Designing a minibinder for GreA

The target is transcription elongation factor GreA from Chloroflexota.

Target sequence: MDKKVWMTPEGYQKLQAQLEELCTVKRPAVLQNLQEVSGSADWRENSQLIHVQDELALIDAEIRRLQELLAQSEVVEPQTSNIVVDIGETVVLQTDGEIETYTIVSPAESDPDAGRISYESPVGHTLLKHKVGDEVEVKVPAGLLHYRIVAVR

Starting binder: RRRRRRRRFTFRLPGAEITTLEAAVELAEDIAELALDAAERRGVDPDDDDEVVTVIFETEGYTFEVNFLGPDGRTVIVSIYDPDGEPLALIVFS

The predicted pose of the binder on its target:
Amino acid sequence: MDKKVWMTPEGYQKLQAQLEELCTVKRPAVLQNLQEVSGSADWRENSQLIHVQDELALIDAEIRRLQELLAQSEVVEPQTSNIVVDIGETVVLQTDGEIETYTIVSPAESDPDAGRISYESPVGHTLLKHKVGDEVEVKVPAGLLHYRIVAVR
Amino acid sequence: RRRRRRRRFTFRLPGAEITTLEAAVELAEDIAELALDAAERRGVDPDDDDEVVTVIFETEGYTFEVNFLGPDGRTVIVSIYDPDGEPLALIVFS
Repeated sequence: MDKKVWMTPEGYQKLQAQLEELCTVKRPAVLQNLQEVSGSADWRENSQLIHVQDELALIDAEIRRLQELLAQSEVVEPQTSNIVVDIGETVVLQTDGEIETYTIVSPAESDPDAGRISYESPVGHTLLKHKVGDEVEVKVPAGLLHYRIVAVR
Repeated sequence: RRRRRRRRFTFRLPGAEITTLEAAVELAEDIAELALDAAERRGVDPDDDDEVVTVIFETEGYTFEVNFLGPDGRTVIVSIYDPDGEPLALIVFS
């Protein structure tokens, strides 16, 4: 199962704040505890040392996951709270089991071979005002096109 | 083409400790699987071309809205909102 992650600016900021707290607050606190516990002469029976080492490992794993998530996330500016298709947005569509990507642009910027479609075109015009999850039918000279909006970025 | 039936279910997940957005995103695939099971237990097949299925899980920290899209239910979208309803993330599985 392929996974793609889109973040709003608020979501992305929350992830960055979580990472900052881990790096500047939680990890240093655990390292201080580790230093204090590591001074014990009876290390073999020190369950406290084992627990602090485990906590550090968990924090470091969370930091790595957060860094990866931030790196793989694409930030999208919401036009509303519902992630609605608007001009300038790139829309991911599903049709007959295939995935297509279009960017909604002005007529002067149109380049269908590069996936840039005009908001005045039948497809572009119909996609405007719709939300992720909507199914749309677009009447074109060749017939009816059926799309499902799977993402807006 | 035929009219599509929309089915929408809301479940509360009490006791879930999802305290960060990263944890919520990490759970998105498990939430999608839970949503599929929940829909099937209600006698709804998300793979049915005549069905549009939405399953919502409310937790103390986040709301998960799962939409099953496309023929055969192969595209699943998990939307994550904060308690005030502000959208935070959208995860697409295909």

Every structure and outcome here is a computed prediction, with nothing measured at the bench.

Q: The first trial makes two replacements in the binder, L69→I and P87→R. L69, on a strand, rests against target V150, while P87, in a loop, touches target T8 and forms a backbone hydrogen bond to it. Is predicted binding better afterwards, or not?

A: It is worse, so the starting design remains the incumbent. The binder shifts, and I69 loses V150, although R87 keeps both contacts with T8. Lost packing or the loss of proline's rigidity could be responsible.

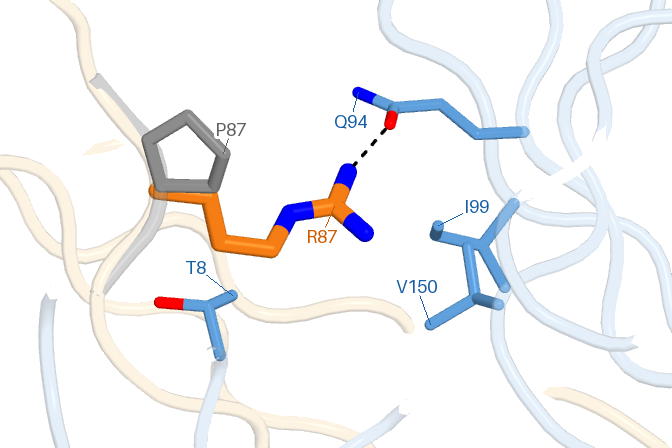
P87→R with target T8, Q94, I99 and V150, the old binder overlaid on the new pose; the old side chain is gray, the new one orange and the target residues blue. In every panel, a dashed line is a polar contact in that particular model; a bond that most other predictions lack is treated as absent in the text.

Q: On the binder's first helix, L21 nestles against target G11 and L15, and E26 forms a salt bridge with target R65. Do L21→S and E26→H cost us anything in binding?

A: Yes, the predicted loss is large, and the binder has no reliable placement. Serine probably leaves a hydrophobic space unfilled, and histidine lacks the negative charge that pairs with arginine, but we cannot separate the two effects.

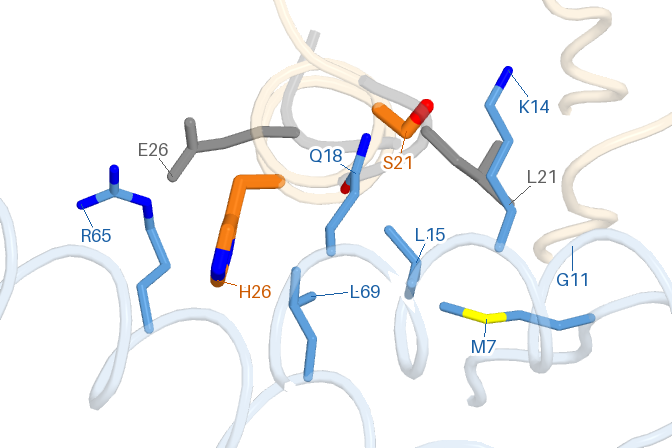
L21→S and E26→H with target residues including G11, L15 and R65.

Q: Binder I77 only grazes target V150. L90, on the binder's fifth strand, pairs its backbone with target W6 and packs against it. How do I77→L and L90→Q affect the thermodynamic favourability of binding?

A: It is predicted to go up, and both replacements pass into a new incumbent. L77 still grazes V150, and Q90 keeps the backbone bond while giving up the packing on W6. These contacts do not explain the gain.

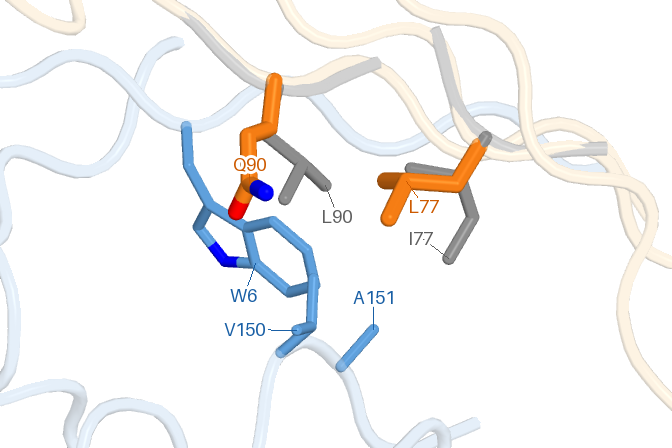
L90→Q and I77→L with target W6, V150 and A151, the old binder overlaid on the new pose.

Q: Binder R6 has no lasting contact with the target, while V25, on the first helix, touches the target's L69. Is binding better after R6→L and V25→I?

A: No, it is predicted to be worse, and we keep neither. L6 finds no partner, but I25 adds target M7, and binder E22 gains a hydrogen bond to target Q18 as the pose changes. The bulkier isoleucine may nudge the helix out of a better fit.

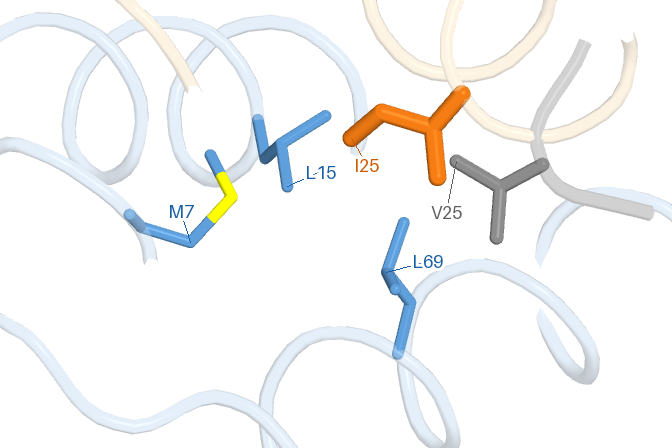
V25→I with target M7, L15 and L69.

Q: In the incumbent, neither R4 nor L69 touches the target consistently. Do R4→K and L69→W cost us any binding?

A: No, predicted binding holds about level, and the incumbent stays. K4 remains unengaged. In a shifted pose, W69 lies against target V132 and G133 and hydrogen bonds to the G133 backbone, yet these additions bring no clear benefit.

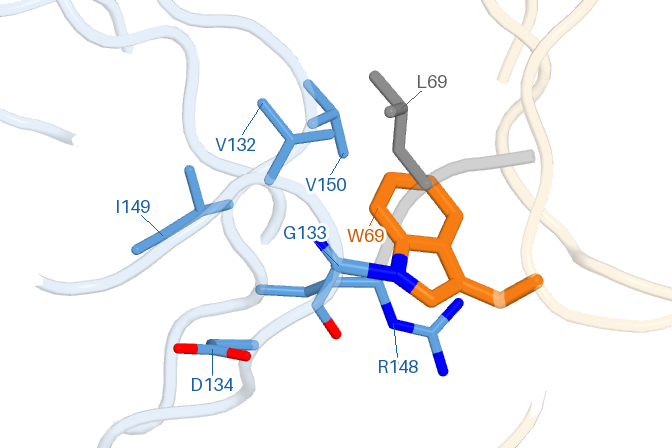
L69→W with target residues including V132, G133 and V150, the old binder overlaid on the new pose.

Q: Now take R6→L, L21→Q and V52→T. Of these binder residues, only L21 has steady partners, target G11 and L15. What happens to the favourability of binding?

A: It falls steeply in the prediction, and the variant is dropped. No dependable pose emerges. A plausible cause is glutamine's polar amide in a spot suited to hydrocarbon, though the other replacements may contribute.

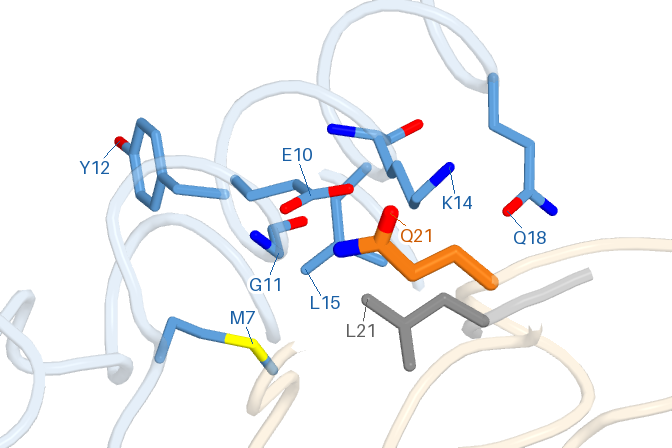
L21→Q with target residues including G11 and L15, the variant overlaid on the earlier design's pose.

Q: Binder L88, on the fifth strand, makes backbone hydrogen bonds with target T8 and lies against target E10, G11 and K14. Binder R4 and R6 have no steady partners. Is binding better after R4→K, R6→E and L88→G, or not?

A: It is predicted to be far worse, leaving the incumbent in place. The binder's position becomes uncertain. Glycine removes the packing side chain and loosens the backbone, which could undo the strand pairing, although the charge reversal at position 6 is also a suspect.

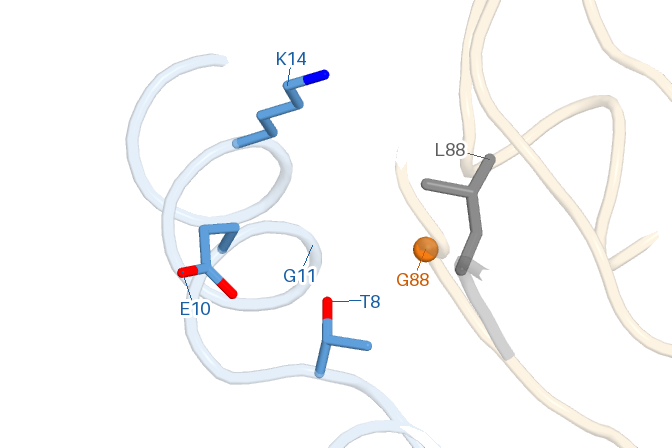
L88→G with target T8, E10, G11 and K14.

Q: Binder E22 forms a salt bridge with target R65 and touches target L66 and L69, but sits near the target's negative E62. Binder I91 packs against target K3 and V5, and S94 pairs its backbone with target D2. Do E22→L, I91→N and S94→D cost us binding?

A: Yes, predicted binding is lost, and the set is discarded. The pose moves, with L22 against target E62 and L66 and binder E26 against R65. N91 only brushes target K4 and V5, and D94 loses the backbone bond. The strand's end probably loosens, since asparagine is a poor partner for valine and aspartate may repel D2.

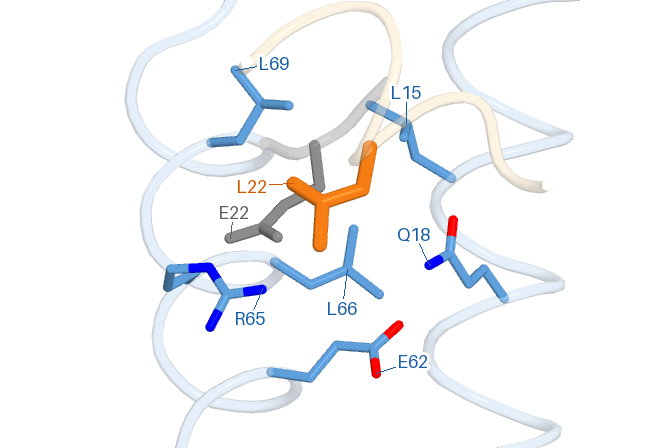
E22→L with target L15, Q18, E62, R65, L66 and L69.

Q: Binder R1 is unengaged, L88 holds target T8, E10, G11 and K14, and V92 pairs with the backbone of target K4 while touching target W6. How do R1→Y, L88→I and V92→L affect the favourability of binding?

A: As modelled, it is essentially unaffected, so none is kept. I88 and L92 preserve the backbone bonds. In the shifted pose, Y1 reaches target H130 and V136, L92 adds target V150, and binder R6, E22 and V52 gain contacts. However, I88 lets go of E10 and binder P87 leaves T8, so gains and losses may cancel.

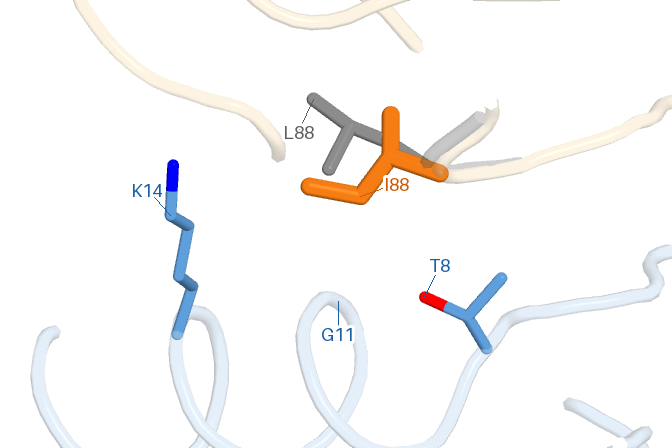
L88→I with target T8, G11 and K14, the old binder overlaid on the new pose.

Q: Binder D82 sits in a loop near the like charge of target E10, and binder R1 has no regular partner. Is binding better after R1→I and D82→L?

A: No, predicted binding is about unchanged, and so the incumbent stands. The binder shifts and L82 meets target K14, while I1 stays free. Removing a likely repulsion sounds helpful, and the contacts do not say why no gain follows.

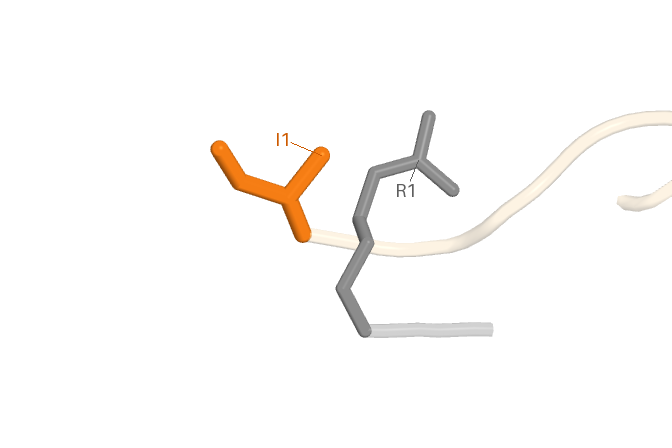
R1→I, the old binder overlaid on the new pose, with no target residue near enough to draw.

Q: On the binder's fifth strand, L88 sits against target E10, G11 and K14, and F93 against target K3. Do L88→F and F93→H cost us anything?

A: Yes, a great deal of predicted binding, and both are rejected. No trustworthy pose remains. An aromatic ring may be too bulky for a space that accepts leucine or isoleucine, and the more polar histidine may also weaken packing at position 93.

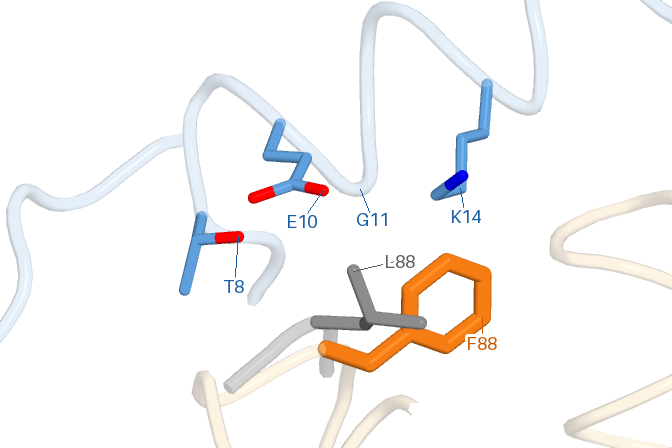
L88→F with target T8, E10, G11 and K14, the variant overlaid on the earlier design's pose.

Q: Binder L21 covers target G11 and L15, whereas N67, on the binder's third strand, makes no stable contact. How does the favourability of binding respond to L21→E and N67→L?

A: It is predicted to drop sharply, and we keep the incumbent. The binder cannot be placed with confidence. Burying a charge against L15 would be costly, an inference consistent with the serine and glutamine trials, though none changes position 21 alone.

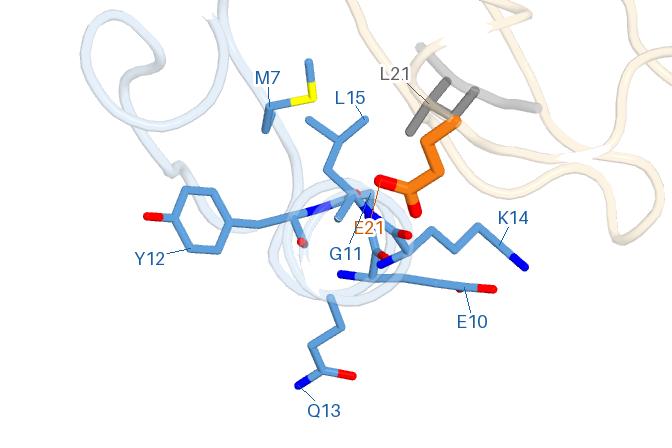
L21→E with target residues including E10, G11 and L15, the variant overlaid on the earlier design's pose.

Q: Consider R2→H, E26→F and L69→Y. Among these binder residues, only E26 is steadily engaged, through its salt bridge to target R65. Is binding better, or not?

A: It is predicted to be about the same, and nothing carries forward. H2 and F26 have no steady partners. With the pose altered, Y69 touches target I83 and V84 and bonds to the backbone of target S81. Binder R1 meets target I87, and binder Q90 meets target P78 and Q79. These contacts may offset the lost salt bridge.

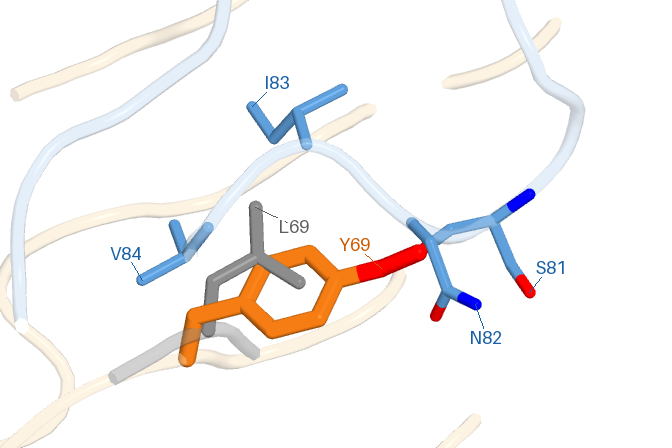
L69→Y with target S81, N82, I83 and V84, the old binder overlaid on the new pose.

Q: Binder F93 leans on target K3, while binder R1 and V52 lack lasting contacts. Is there a cost to R1→M, V52→Y and F93→Q?

A: Yes, modelled binding weakens, and the incumbent remains. As the binder moves, Y52 finds target I83 and binder E22 bonds to target Q18, but M1 is free and Q93 merely skims target D2 and K3. Losing the ring's packing may outweigh the additions.

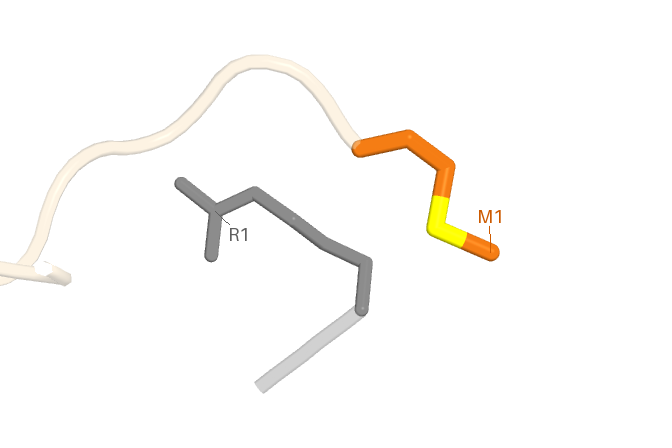
R1→M, the old binder overlaid on the new pose, with no target residue within drawing range.

Q: What do R2→K and L21→M do to the favourability of binding, given that binder R2 is unengaged and L21 fits against target G11 and L15?

A: It goes down in the prediction, so neither is adopted. K2 scarcely reaches target E135, and M21 keeps L15 but trades G11 for target M7. The loss is milder than in trials with polar residues at 21, suggesting that hydrophobicity helps and leucine's branched shape helps further.

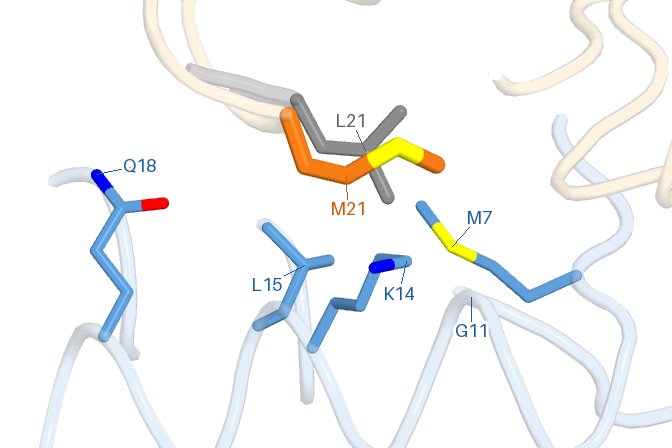
L21→M with target M7, G11, K14, L15 and Q18, the old binder overlaid on the new pose.

Q: Binder R3 has no steady contact. E22 pairs with target R65 and touches target L66 and L69, close to target E62, while I91 rests on target K3 and V5. Is binding better after R3→P, E22→L and I91→V?

A: Yes, it is predicted to be better, and all three enter the incumbent. P3 stays free and V91 keeps K3 and V5. L22 packs against target E62, R65 and L66, and binder E26 adds packing against R65. Leucine probably relieves repulsion from E62 while covering the hydrocarbon parts of these side chains. Its earlier setback may therefore reflect I91→N and S94→D, though no replacement is isolated.

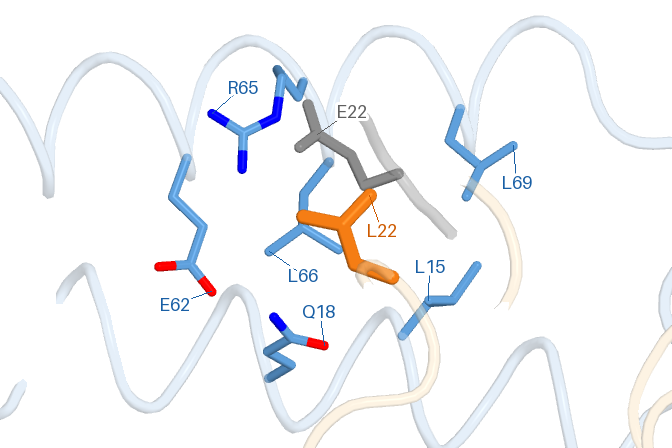
E22→L with target L15, Q18, E62, R65, L66 and L69.

The best design overall carries R3→P, E22→L, I77→L, L90→Q and I91→V. Its interface is modelled with confidence, and it is predicted to bind far better than the start.

Final binder: RRPRRRRRFTFRLPGAEITTLLAAVELAEDIAELALDAAERRGVDPDDDDEVVTVIFETEGYTFEVNFLGPDGRTVLVSIYDPDGEPLAQVVFS

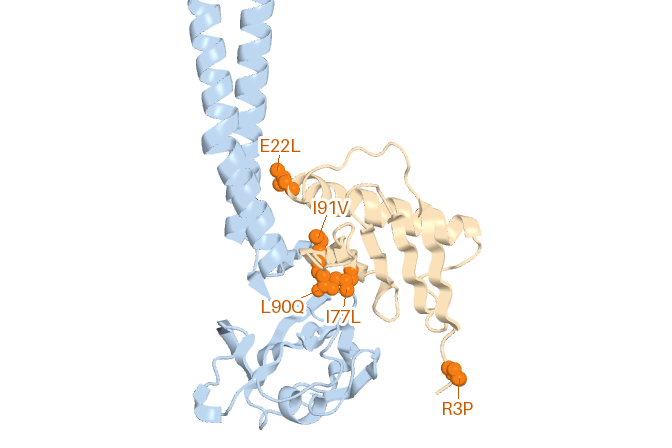
The whole final complex, with the target pale blue, the binder pale orange and side chains that differ from the start as orange spheres.

The predictions favor a binder whose fifth strand pairs with the beginning of the target chain, through backbone bonds from positions 88, 90, 92 and 94 to target T8, W6, K4 and D2. Along that strand they favor leucine or isoleucine at 88, a branched hydrophobic residue at 91 and 92, and phenylalanine at 93. Position 90 can be polar, and in the final design its glutamine hydrogen bonds to target R153.

On the binder's helix, they favor leucine at 21 against target G11 and L15, leucine at 22 beside target E62 and L66, and valine at 25. Glutamate at 26 pairs with target R65 but appears replaceable, and extra contacts from binder positions 1, 69 and 82 bring no clear gain. With the caution that replacements always come in groups here, the predictions argue against polar or charged residues at 21, glycine or a bulky ring at 88, and polar replacements that loosen the strand's end at 91, 93 and 94.